# Refining a nanobody against a DUF6795 domain-containing protein

The target is a DUF6795 domain-containing protein from Gammaproteobacteria.

Target sequence: MSLFEPKKVCLFSAMSGVITLNGEPAKGAHVKRIVEKFYSSGHNTDETMTDDNGYFELPAVFDQSFLGKFLPGEFAIPQQVFVTYGGEEYKVWAGVKRTKDENSEARGNELVVQCKLDSEPQAIAVDRGFYYTQCSWGVETDED

Starting nanobody: EVQLVESGGGLVQAGGSLRLSCVASGIGSNTNRMAWYRQPPGNERDWVATIVLRLIVYADSVKGRFTVSRDNAKNTLYLQMNSLEPEDTATYYCWDLRLRIWGQGTLVTVSS

Folding the sequences together gives this model.
């Protein structure tokens, strides 16, 4: 009795947060996101700016296929976020999302991050995804 | 319309404590995405702390002395200020990160 199902997936959950450098807000920093598509080749790019708090918001990014398209392979979505501030560019987020659900990067909670531009990136594993990032979001990591 | 009203300011001696409140009112208001700022006399507003859902980030100058919390039932954001110093003298404001509105401010004076 099943009707056909829509094949909408979340490539990158909505992300908001605060960017700091040396304990101070990164005011007016440029934030650029690049996320690869799942059902086709290519990528999505969007941008925003931090406010006087170093606060930014990026909306969720989805992908969807037409009926009759071939099935893609394993769900593994490269995600990148770059911050330009003070004449320097920082790759604050380089990850691979492996679960199709919105908010899987934060185990179902809203993805709210603190990104410290003066920190070393760290490897964080969540819900089979892997994130090499200067950002933290208080998520419980996958067990070894 | 949404309004933010700060309260709890006053005169306190150095080393003392004070708790500020920021009450949000109006249709659709909440305290989920807020910041505290302060403006010392004759100076620009300085960032104090930001709270976004569970994320709380403090300026280095107040870290360990100030604590942000909220009471969702009262739609109120708090700033607990301990170990106050004369340099903390300022008008304190709350700010809604999405609506981009300020409260009217509450004055804190820390005497030596």

Nothing here is measured in a laboratory: every structure and every effect on binding is a computed prediction.

## Design 1: R33S and V52I

Q: The parent, meaning the best design so far, is initially the starting nanobody. Its Arg33, in CDR1, hydrogen-bonds to target Ser16 and Tyr55 and forms a salt bridge with Glu110. Its Val52, in CDR2, rests against target Tyr55 and Val112. True or false: the R33S/V52I variant and the parent are predicted to bind about equally?

A: False; predicted binding is far worse, and the parent stays. The variant cannot be placed reliably. Serine, short and uncharged, probably cannot replace arginine's polar bonds, but either replacement could be responsible.

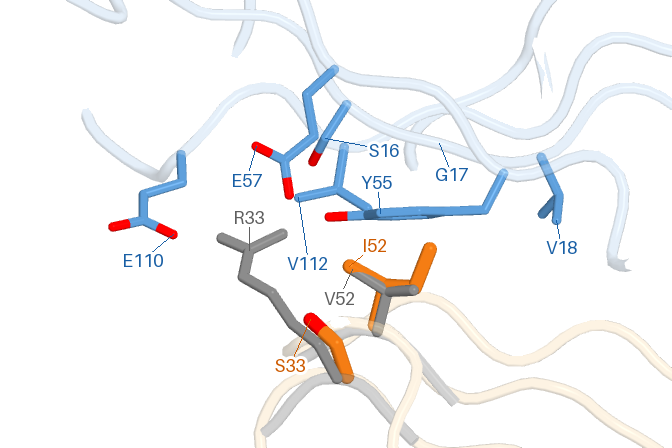
R33S and V52I, with old side chains gray and new ones orange, near target residues in blue, including Ser16, Tyr55, Glu110 and Val112. Dashes in these pictures mark polar contacts in a single prediction; only those that persist from model to model count as bonds in the text.

## Design 2: A59V and L97A

Q: Binder Ala59, in CDR2, has no consistent target contact, while Leu97, in CDR3, lies against target Asn53 and Tyr55. True or false: A59V with L97A boosts predicted affinity?

A: False; predicted affinity falls steeply, and both are dropped. No dependable pose emerges. Alanine may leave a gap over the target's tyrosine ring, though L97A is not tested alone.

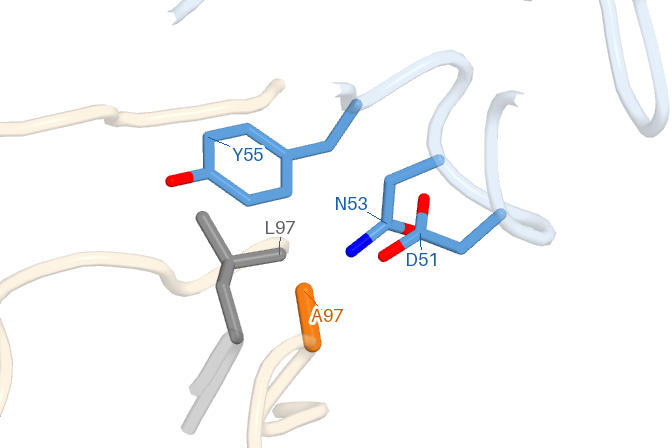
L97A beside target Asp51, Asn53 and Tyr55.

## Design 3: V52P and R98Y

Q: Binder Val52 touches target Tyr55 and Val112, and Arg98 in CDR3 forms a salt bridge with target Glu57. How would you rate V52P with R98Y?

A: Very harmful, by prediction, so neither is kept. The binding geometry is uncertain. Proline could distort CDR2, and tyrosine lacks the charge to pair with glutamate.

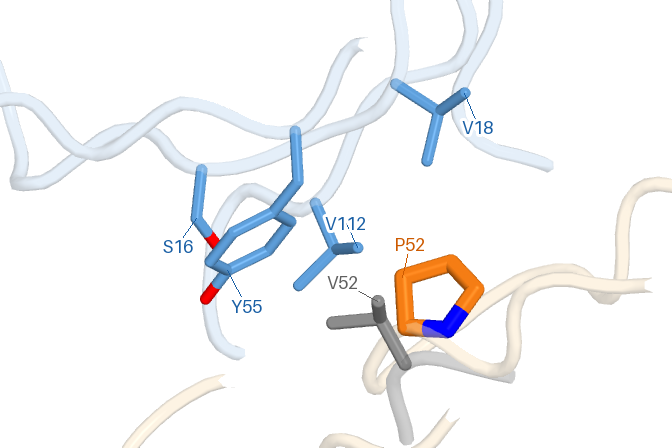
V52P laid onto the parent's pose, near target Val18, Tyr55 and Val112.

## Design 4: T31V and L53G

Q: Binder Thr31, in CDR1, makes no lasting contact, whereas Leu53, in CDR2, leans on target Glu110 and Val112. Is predicted binding preserved with T31V and L53G?

A: No, it is greatly reduced in the model, and the parent stands. Neither new residue holds a contact. Binder Asp60 now meets target Gly23, while binder Arg98 loses its packing against Glu57. Removing leucine's hydrophobic cover is a plausible cause, although T31V may contribute.

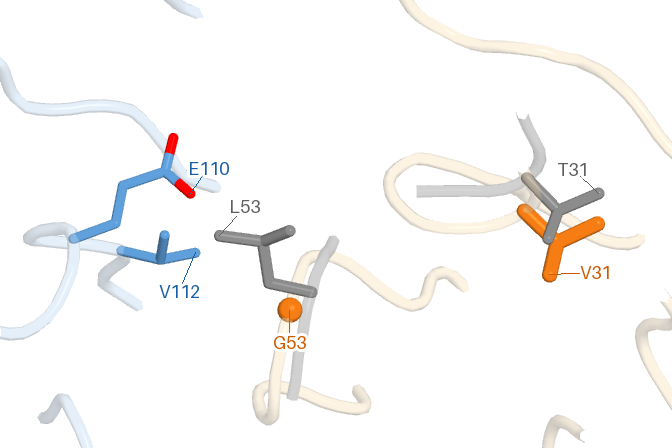
T31V and L53G with target Glu110 and Val112.

## Design 5: L55W

Q: Binder Leu55, in CDR2, sits against Val112 and Gln114 on a target strand. Does L55W make the nanobody less effective at binding?

A: Yes, it is predicted to be far less effective, and is set aside. The tryptophan hydrogen-bonds to the target's Val112 backbone and covers Val112 through Gln114 and Ser136 through Gly138. Binder Arg33, Val52 and Arg54 also gain contacts, but Leu53, Val57 and Arg98 lose packing against target Glu110, Gln114 and Glu57, respectively. The large ring may fit at the expense of these other positions.

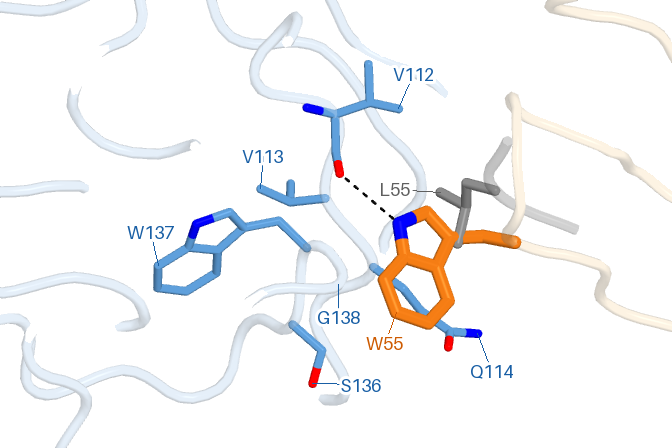
L55W among target Val112 through Gln114 and Ser136 through Gly138.

## Design 6: R98T and L99I

Q: In CDR3, binder Arg98 pairs with target Glu57, and Leu99 has no regular partner. The claim is that the R98T/L99I variant binds about as well as the parent. True or false?

A: False; it is predicted to bind much worse, and is discarded. Binder Thr98 only grazes target Glu57, and Ile99 finds no stable contact. The missing salt bridge probably matters, despite a hydrogen bond gained between binder Arg54 and the target's Trp137 backbone.

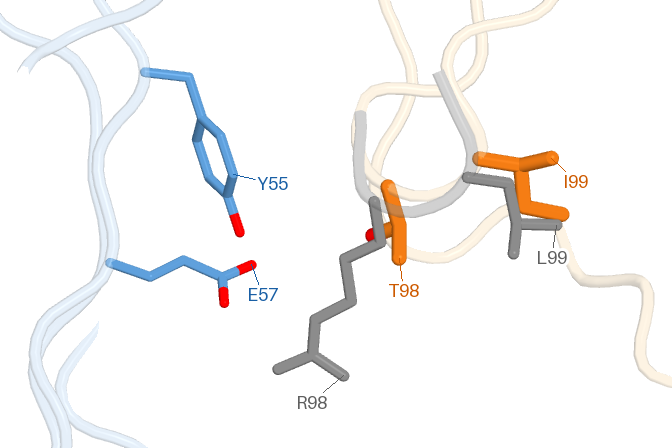
R98T and L99I with target Tyr55 and Glu57.

## Design 7: L53N

Q: Binder Leu53 contacts target Glu110 and Val112. True or false: L53N raises predicted affinity?

A: False; computed affinity drops sharply, so the parent is unchanged. There is no trustworthy pose to inspect. Asparagine is close to leucine in size but polar, which likely suits the target's nonpolar Val112 poorly.

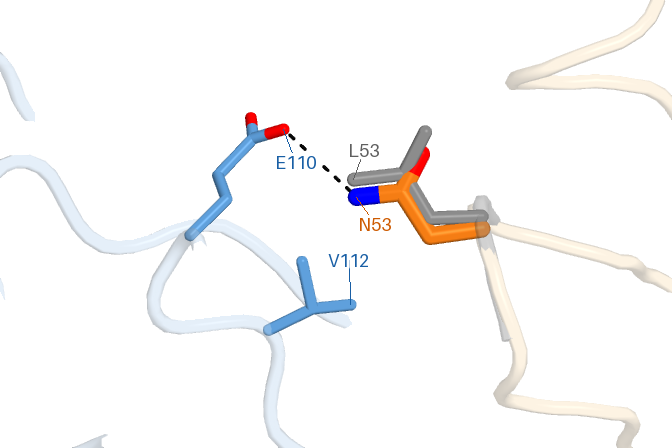
L53N beside target Glu110 and Val112.

## Design 8: L53V and L55W

Q: Binder Leu53 and Leu55 share target Val112, and also touch Glu110 and Gln114, respectively. How would you rate L53V with L55W?

A: Beneficial, according to the prediction, and this becomes the parent. Binder Val53 still touches target Val112. Trp55 hydrogen-bonds to that residue's backbone and spreads over target Val112, Val113, Gln114, Ser136 and Trp137. Binder Val52 trades target Val112 for Val18, binder Val57 leaves Gln114, and binder Arg33 and Thr50 add packing.

Only L53V separates this from design 5. The shorter neighbor perhaps gives the loop room to seat the tryptophan, so a replacement that fails alone can still be useful in company.

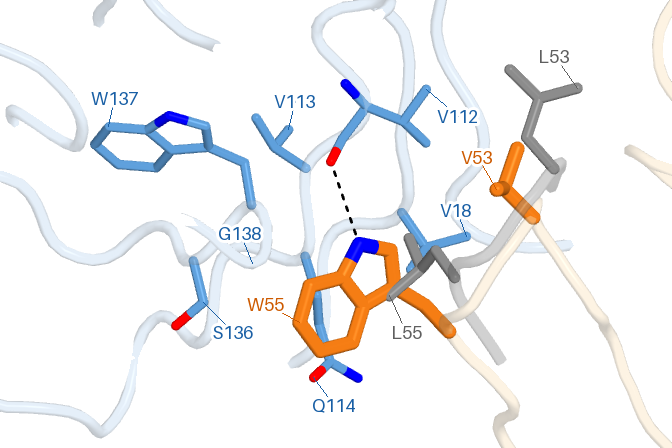
L53V and L55W near target Val18, Val112, Gln114 and Trp137.

## Design 9: R54K

Q: Binder Arg54, in CDR2, hydrogen-bonds to the backbone of target Trp137. Is binding preserved in the R54K variant?

A: Yes, predicted binding is essentially preserved, and the parent stays. Lysine makes the same backbone bond and also rests against Trp137, suggesting that either long, positive side chain can serve.

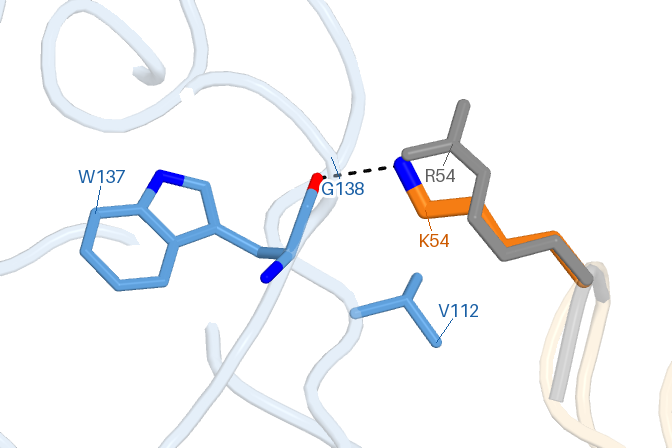
R54K near target Val112, Trp137 and Gly138.

## Design 10: V52D and R54Y

Q: Binder Val52 lies against target Val18 and Tyr55, and binder Arg54 bonds to the Trp137 backbone. Do V52D and R54Y make the nanobody less effective?

A: Yes, predicted binding is far weaker, and both are rejected. The model settles on no clear arrangement. Burying aspartate's charge against a hydrophobic patch is probably costly, though the tyrosine's share is unknown.

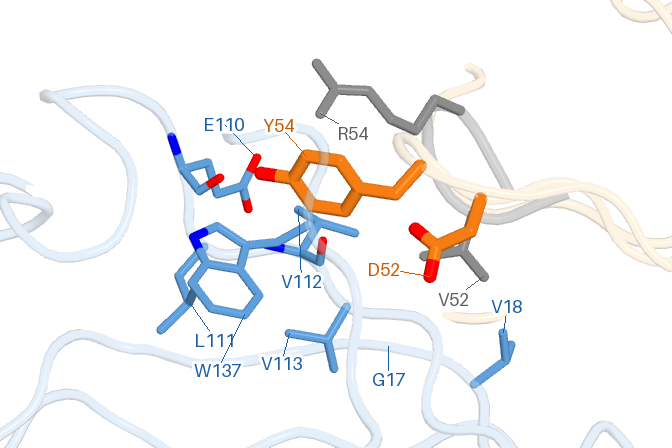
V52D and R54Y laid onto the parent's pose, near target Val18, Val112 and Trp137.

## Design 11: R33D and R98P

Q: Binder Arg33 engages target Ser16, Tyr55 and Glu110, while binder Arg98 pairs with Glu57. The claim is that the R33D/R98P variant and the parent bind about equally. True or false?

A: False; modelled binding is far worse, and neither is retained. The nanobody adopts a different pose, where Asp33 forms salt bridges with the target's own Arg98 and Arg128, and binder Pro98 just brushes that Arg128. Losing both positive charges likely spoils the match to the original site's glutamates.

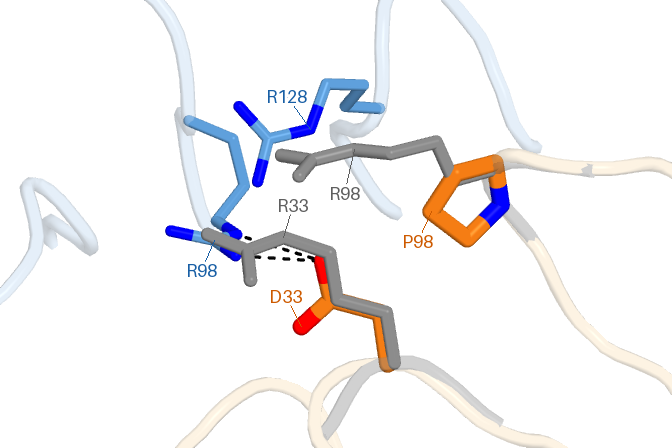
R33D and R98P near target Arg98 and Arg128, with the parent laid onto the new pose.

## Design 12: V53I and W55E

Q: Binder Val53 touches target Val112, and Trp55 spans the target's Val112 strand and Trp137 loop. True or false: V53I with W55E boosts affinity?

A: False; predicted affinity plunges, and the parent remains. No reliable complex is found. Glutamate cannot supply tryptophan's broad ring surface, and isoleucine might crowd the loop.

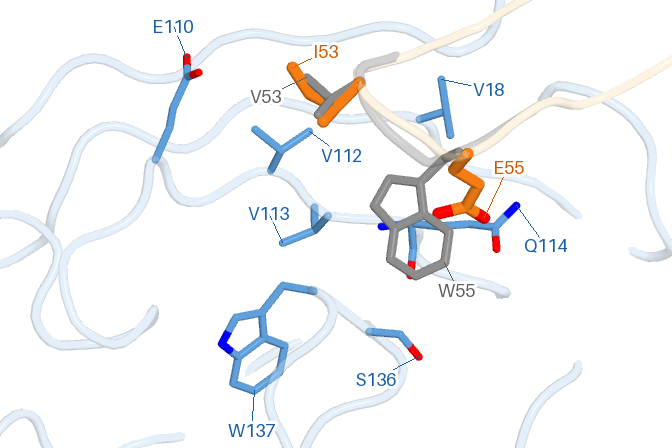
V53I and W55E laid onto the parent's pose, near target Val112, Gln114 and Trp137.

## Design 13: R54K and L99A

Q: Binder Arg54 bonds to the target's Trp137 backbone, while binder Leu99 has no persistent contact. How would you rate R54K with L99A?

A: Beneficial, the prediction says, and both join the parent. Here binder Lys54 only skims target Trp137 and Gly138, and Ala99 has no regular partner. Since R54K alone is about neutral, L99A appears to make the difference, at least alongside lysine. The contacts do not explain why.

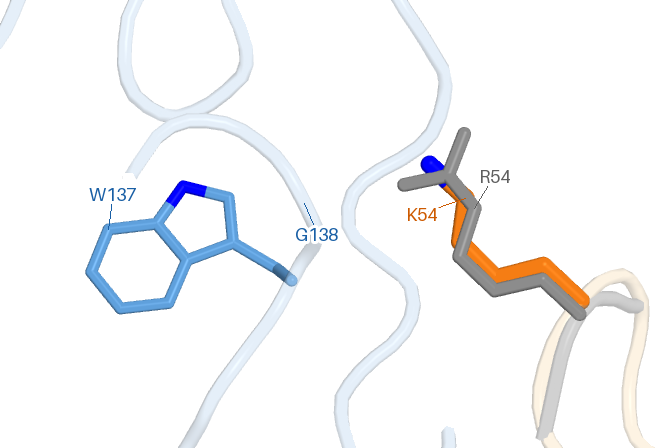
R54K beside target Trp137 and Gly138.

## Design 14: W55E and V57H

Q: Binder Trp55 bonds to the target's Val112 backbone and reaches across to Trp137, while Val57, also in CDR2, touches target Thr20. Is binding preserved with W55E and V57H?

A: No, predicted binding is much reduced, and both are dropped. The pose is unresolved. As in design 12, losing the tryptophan is a likely cause, but neither design isolates W55E.

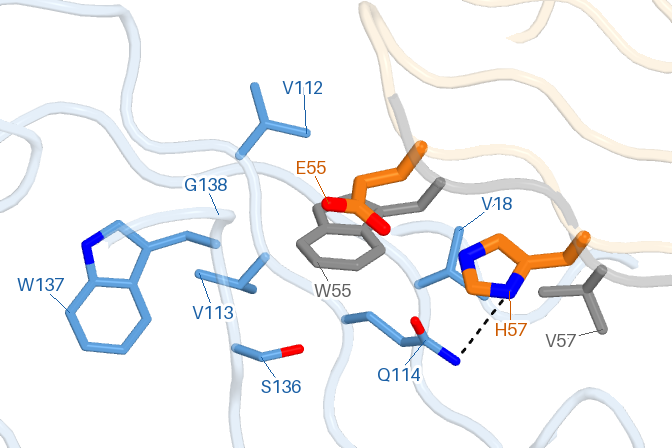
W55E and V57H near target Val18, Val112, Gln114 and Trp137.

## Design 15: R33H

Q: Binder Arg33 hydrogen-bonds to target Ser16 and Tyr55, lies against that tyrosine and pairs with Glu110. Does R33H make the nanobody less effective?

A: Yes, far less in the prediction, so arginine stays. Histidine still touches target Tyr55 but loses the hydrogen bonds and salt bridge, probably because it is shorter and mostly uncharged. A new bond from binder Arg98 to Tyr55 does not appear to compensate.

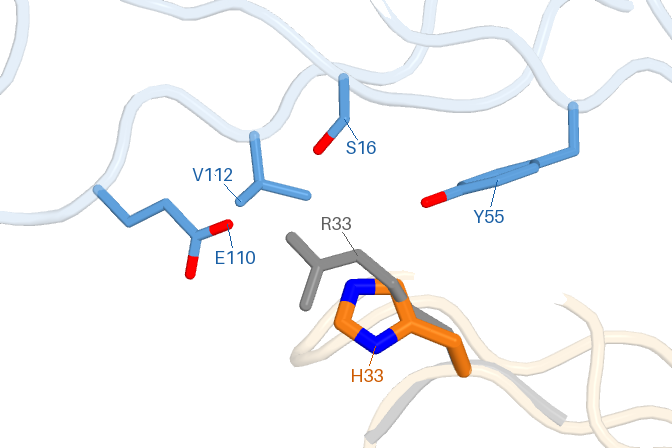
R33H among target Ser16, Tyr55, Glu110 and Val112.

## Design 16: T50V

Q: Binder Thr50, in CDR2, touches target Asn53 and hydrogen-bonds to it. The claim is that the T50V variant and the parent bind about equally. True or false?

A: False; the variant is predicted to bind better and becomes the parent. Valine stays against target Asn53 without the hydrogen bond. Binder Val52 gains target Gly17 and binder Val57 gains Val18, although binder Arg98 loses a salt bridge to Glu110. Swapping a hydroxyl for a methyl preserves the shape and may let this largely nonpolar surface fit more closely.

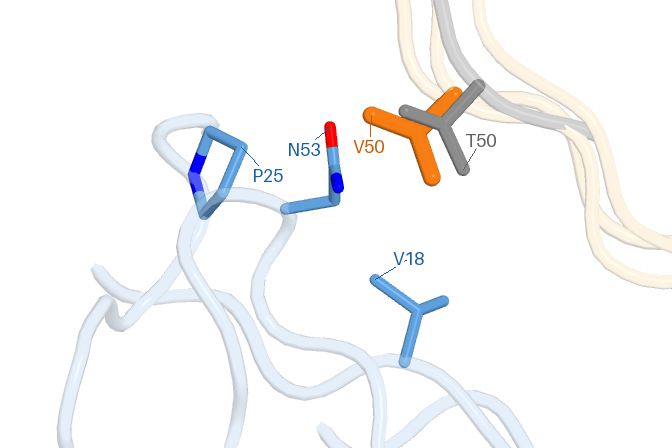
T50V near target Val18, Pro25 and Asn53.

## Design 17: R33K

Q: Binder Arg33 still bonds to target Ser16, Tyr55 and Glu110. True or false: R33K boosts affinity?

A: False; predicted affinity goes down, and arginine is retained. Lysine keeps the target Ser16 bond, the Glu110 salt bridge and contact with Tyr55, which binder Arg98 now also leans on. It loses the hydrogen bond to Tyr55, suggesting that charge does only part of the job of arginine's branched tip.

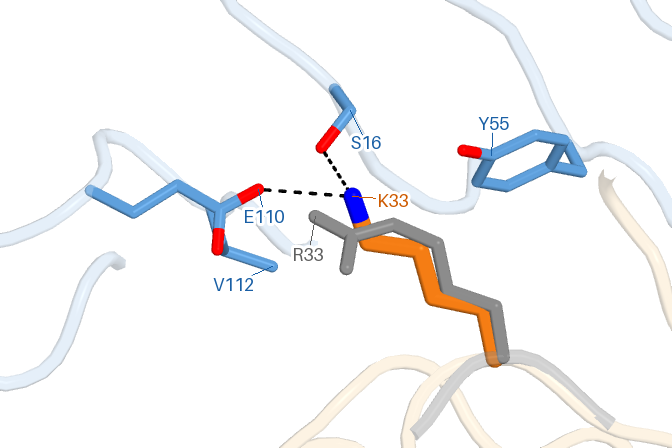
R33K among target Ser16, Tyr55, Glu110 and Val112.

## Design 18: V52L

Q: Binder Val52 sits against target Gly17, Val18 and Tyr55. How would you rate V52L?

A: Very harmful, by prediction, so valine stays. Leucine keeps those contacts and adds target Val112, but binder Trp55 loses target Val113, and binder Val57 loses Val18 and Thr20. The extra bulk probably props the rest of CDR2 away from the target.

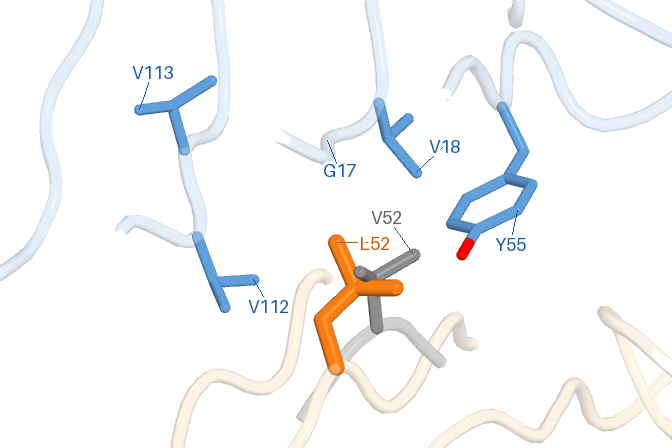
V52L among target Gly17, Val18, Tyr55, Val112 and Val113.

## What this target wants from a binder

The best overall is design 16, carrying T50V, L53V, R54K, L55W and L99A. It is predicted to bind far better than the starting nanobody, with a confidently modelled interface.

Final sequence: EVQLVESGGGLVQAGGSLRLSCVASGIGSNTNRMAWYRQPPGNERDWVAVIVVKWIVYADSVKGRFTVSRDNAKNTLYLQMNSLEPEDTATYYCWDLRARIWGQGTLVTVSS

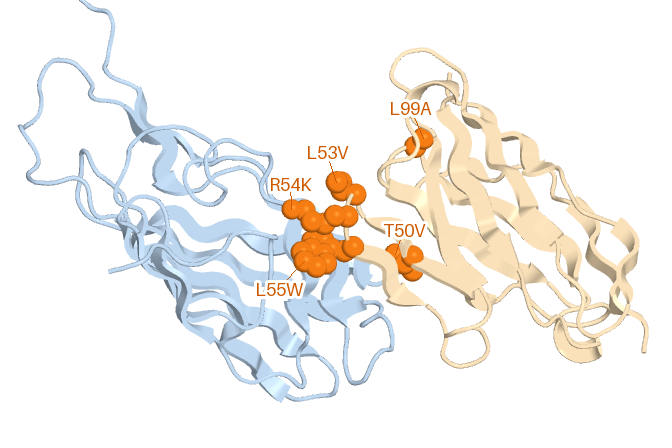
The final complex, with the target pale blue, the binder pale orange and side chains that differ from the start as orange spheres.

The predictions favor arginine at binder positions 33 and 98, facing target Glu110 and Glu57 and hydrogen-bonding to Tyr55. The evidence is clearest at 33, where even lysine falls short. Binder Tyr37 and Leu97 meet target Asn53, and binder Trp47 covers Glu24 and Pro25, though the two framework aromatics are never varied.

In CDR2, the predictions favor compact hydrophobic side chains, with valines at 50, 52, 53 and 57, beside a tryptophan at 55 that bridges the target's Val112 strand and Trp137 loop. That tryptophan is favored with valine at 53 but not with leucine. Position 54 accepts lysine or arginine for the bond to the target's Trp137 backbone, and alanine is favored at 99 for reasons the contacts leave open.

The predictions argue against extra bulk at binder position 52 and a polar asparagine at 53. Less directly, paired replacements warn against acidic residues at 33, 52 and 55, glycine at 53, and short side chains at 97 and 98. Avoid judging a larger residue only by the contacts it adds, since its neighbors may lose theirs.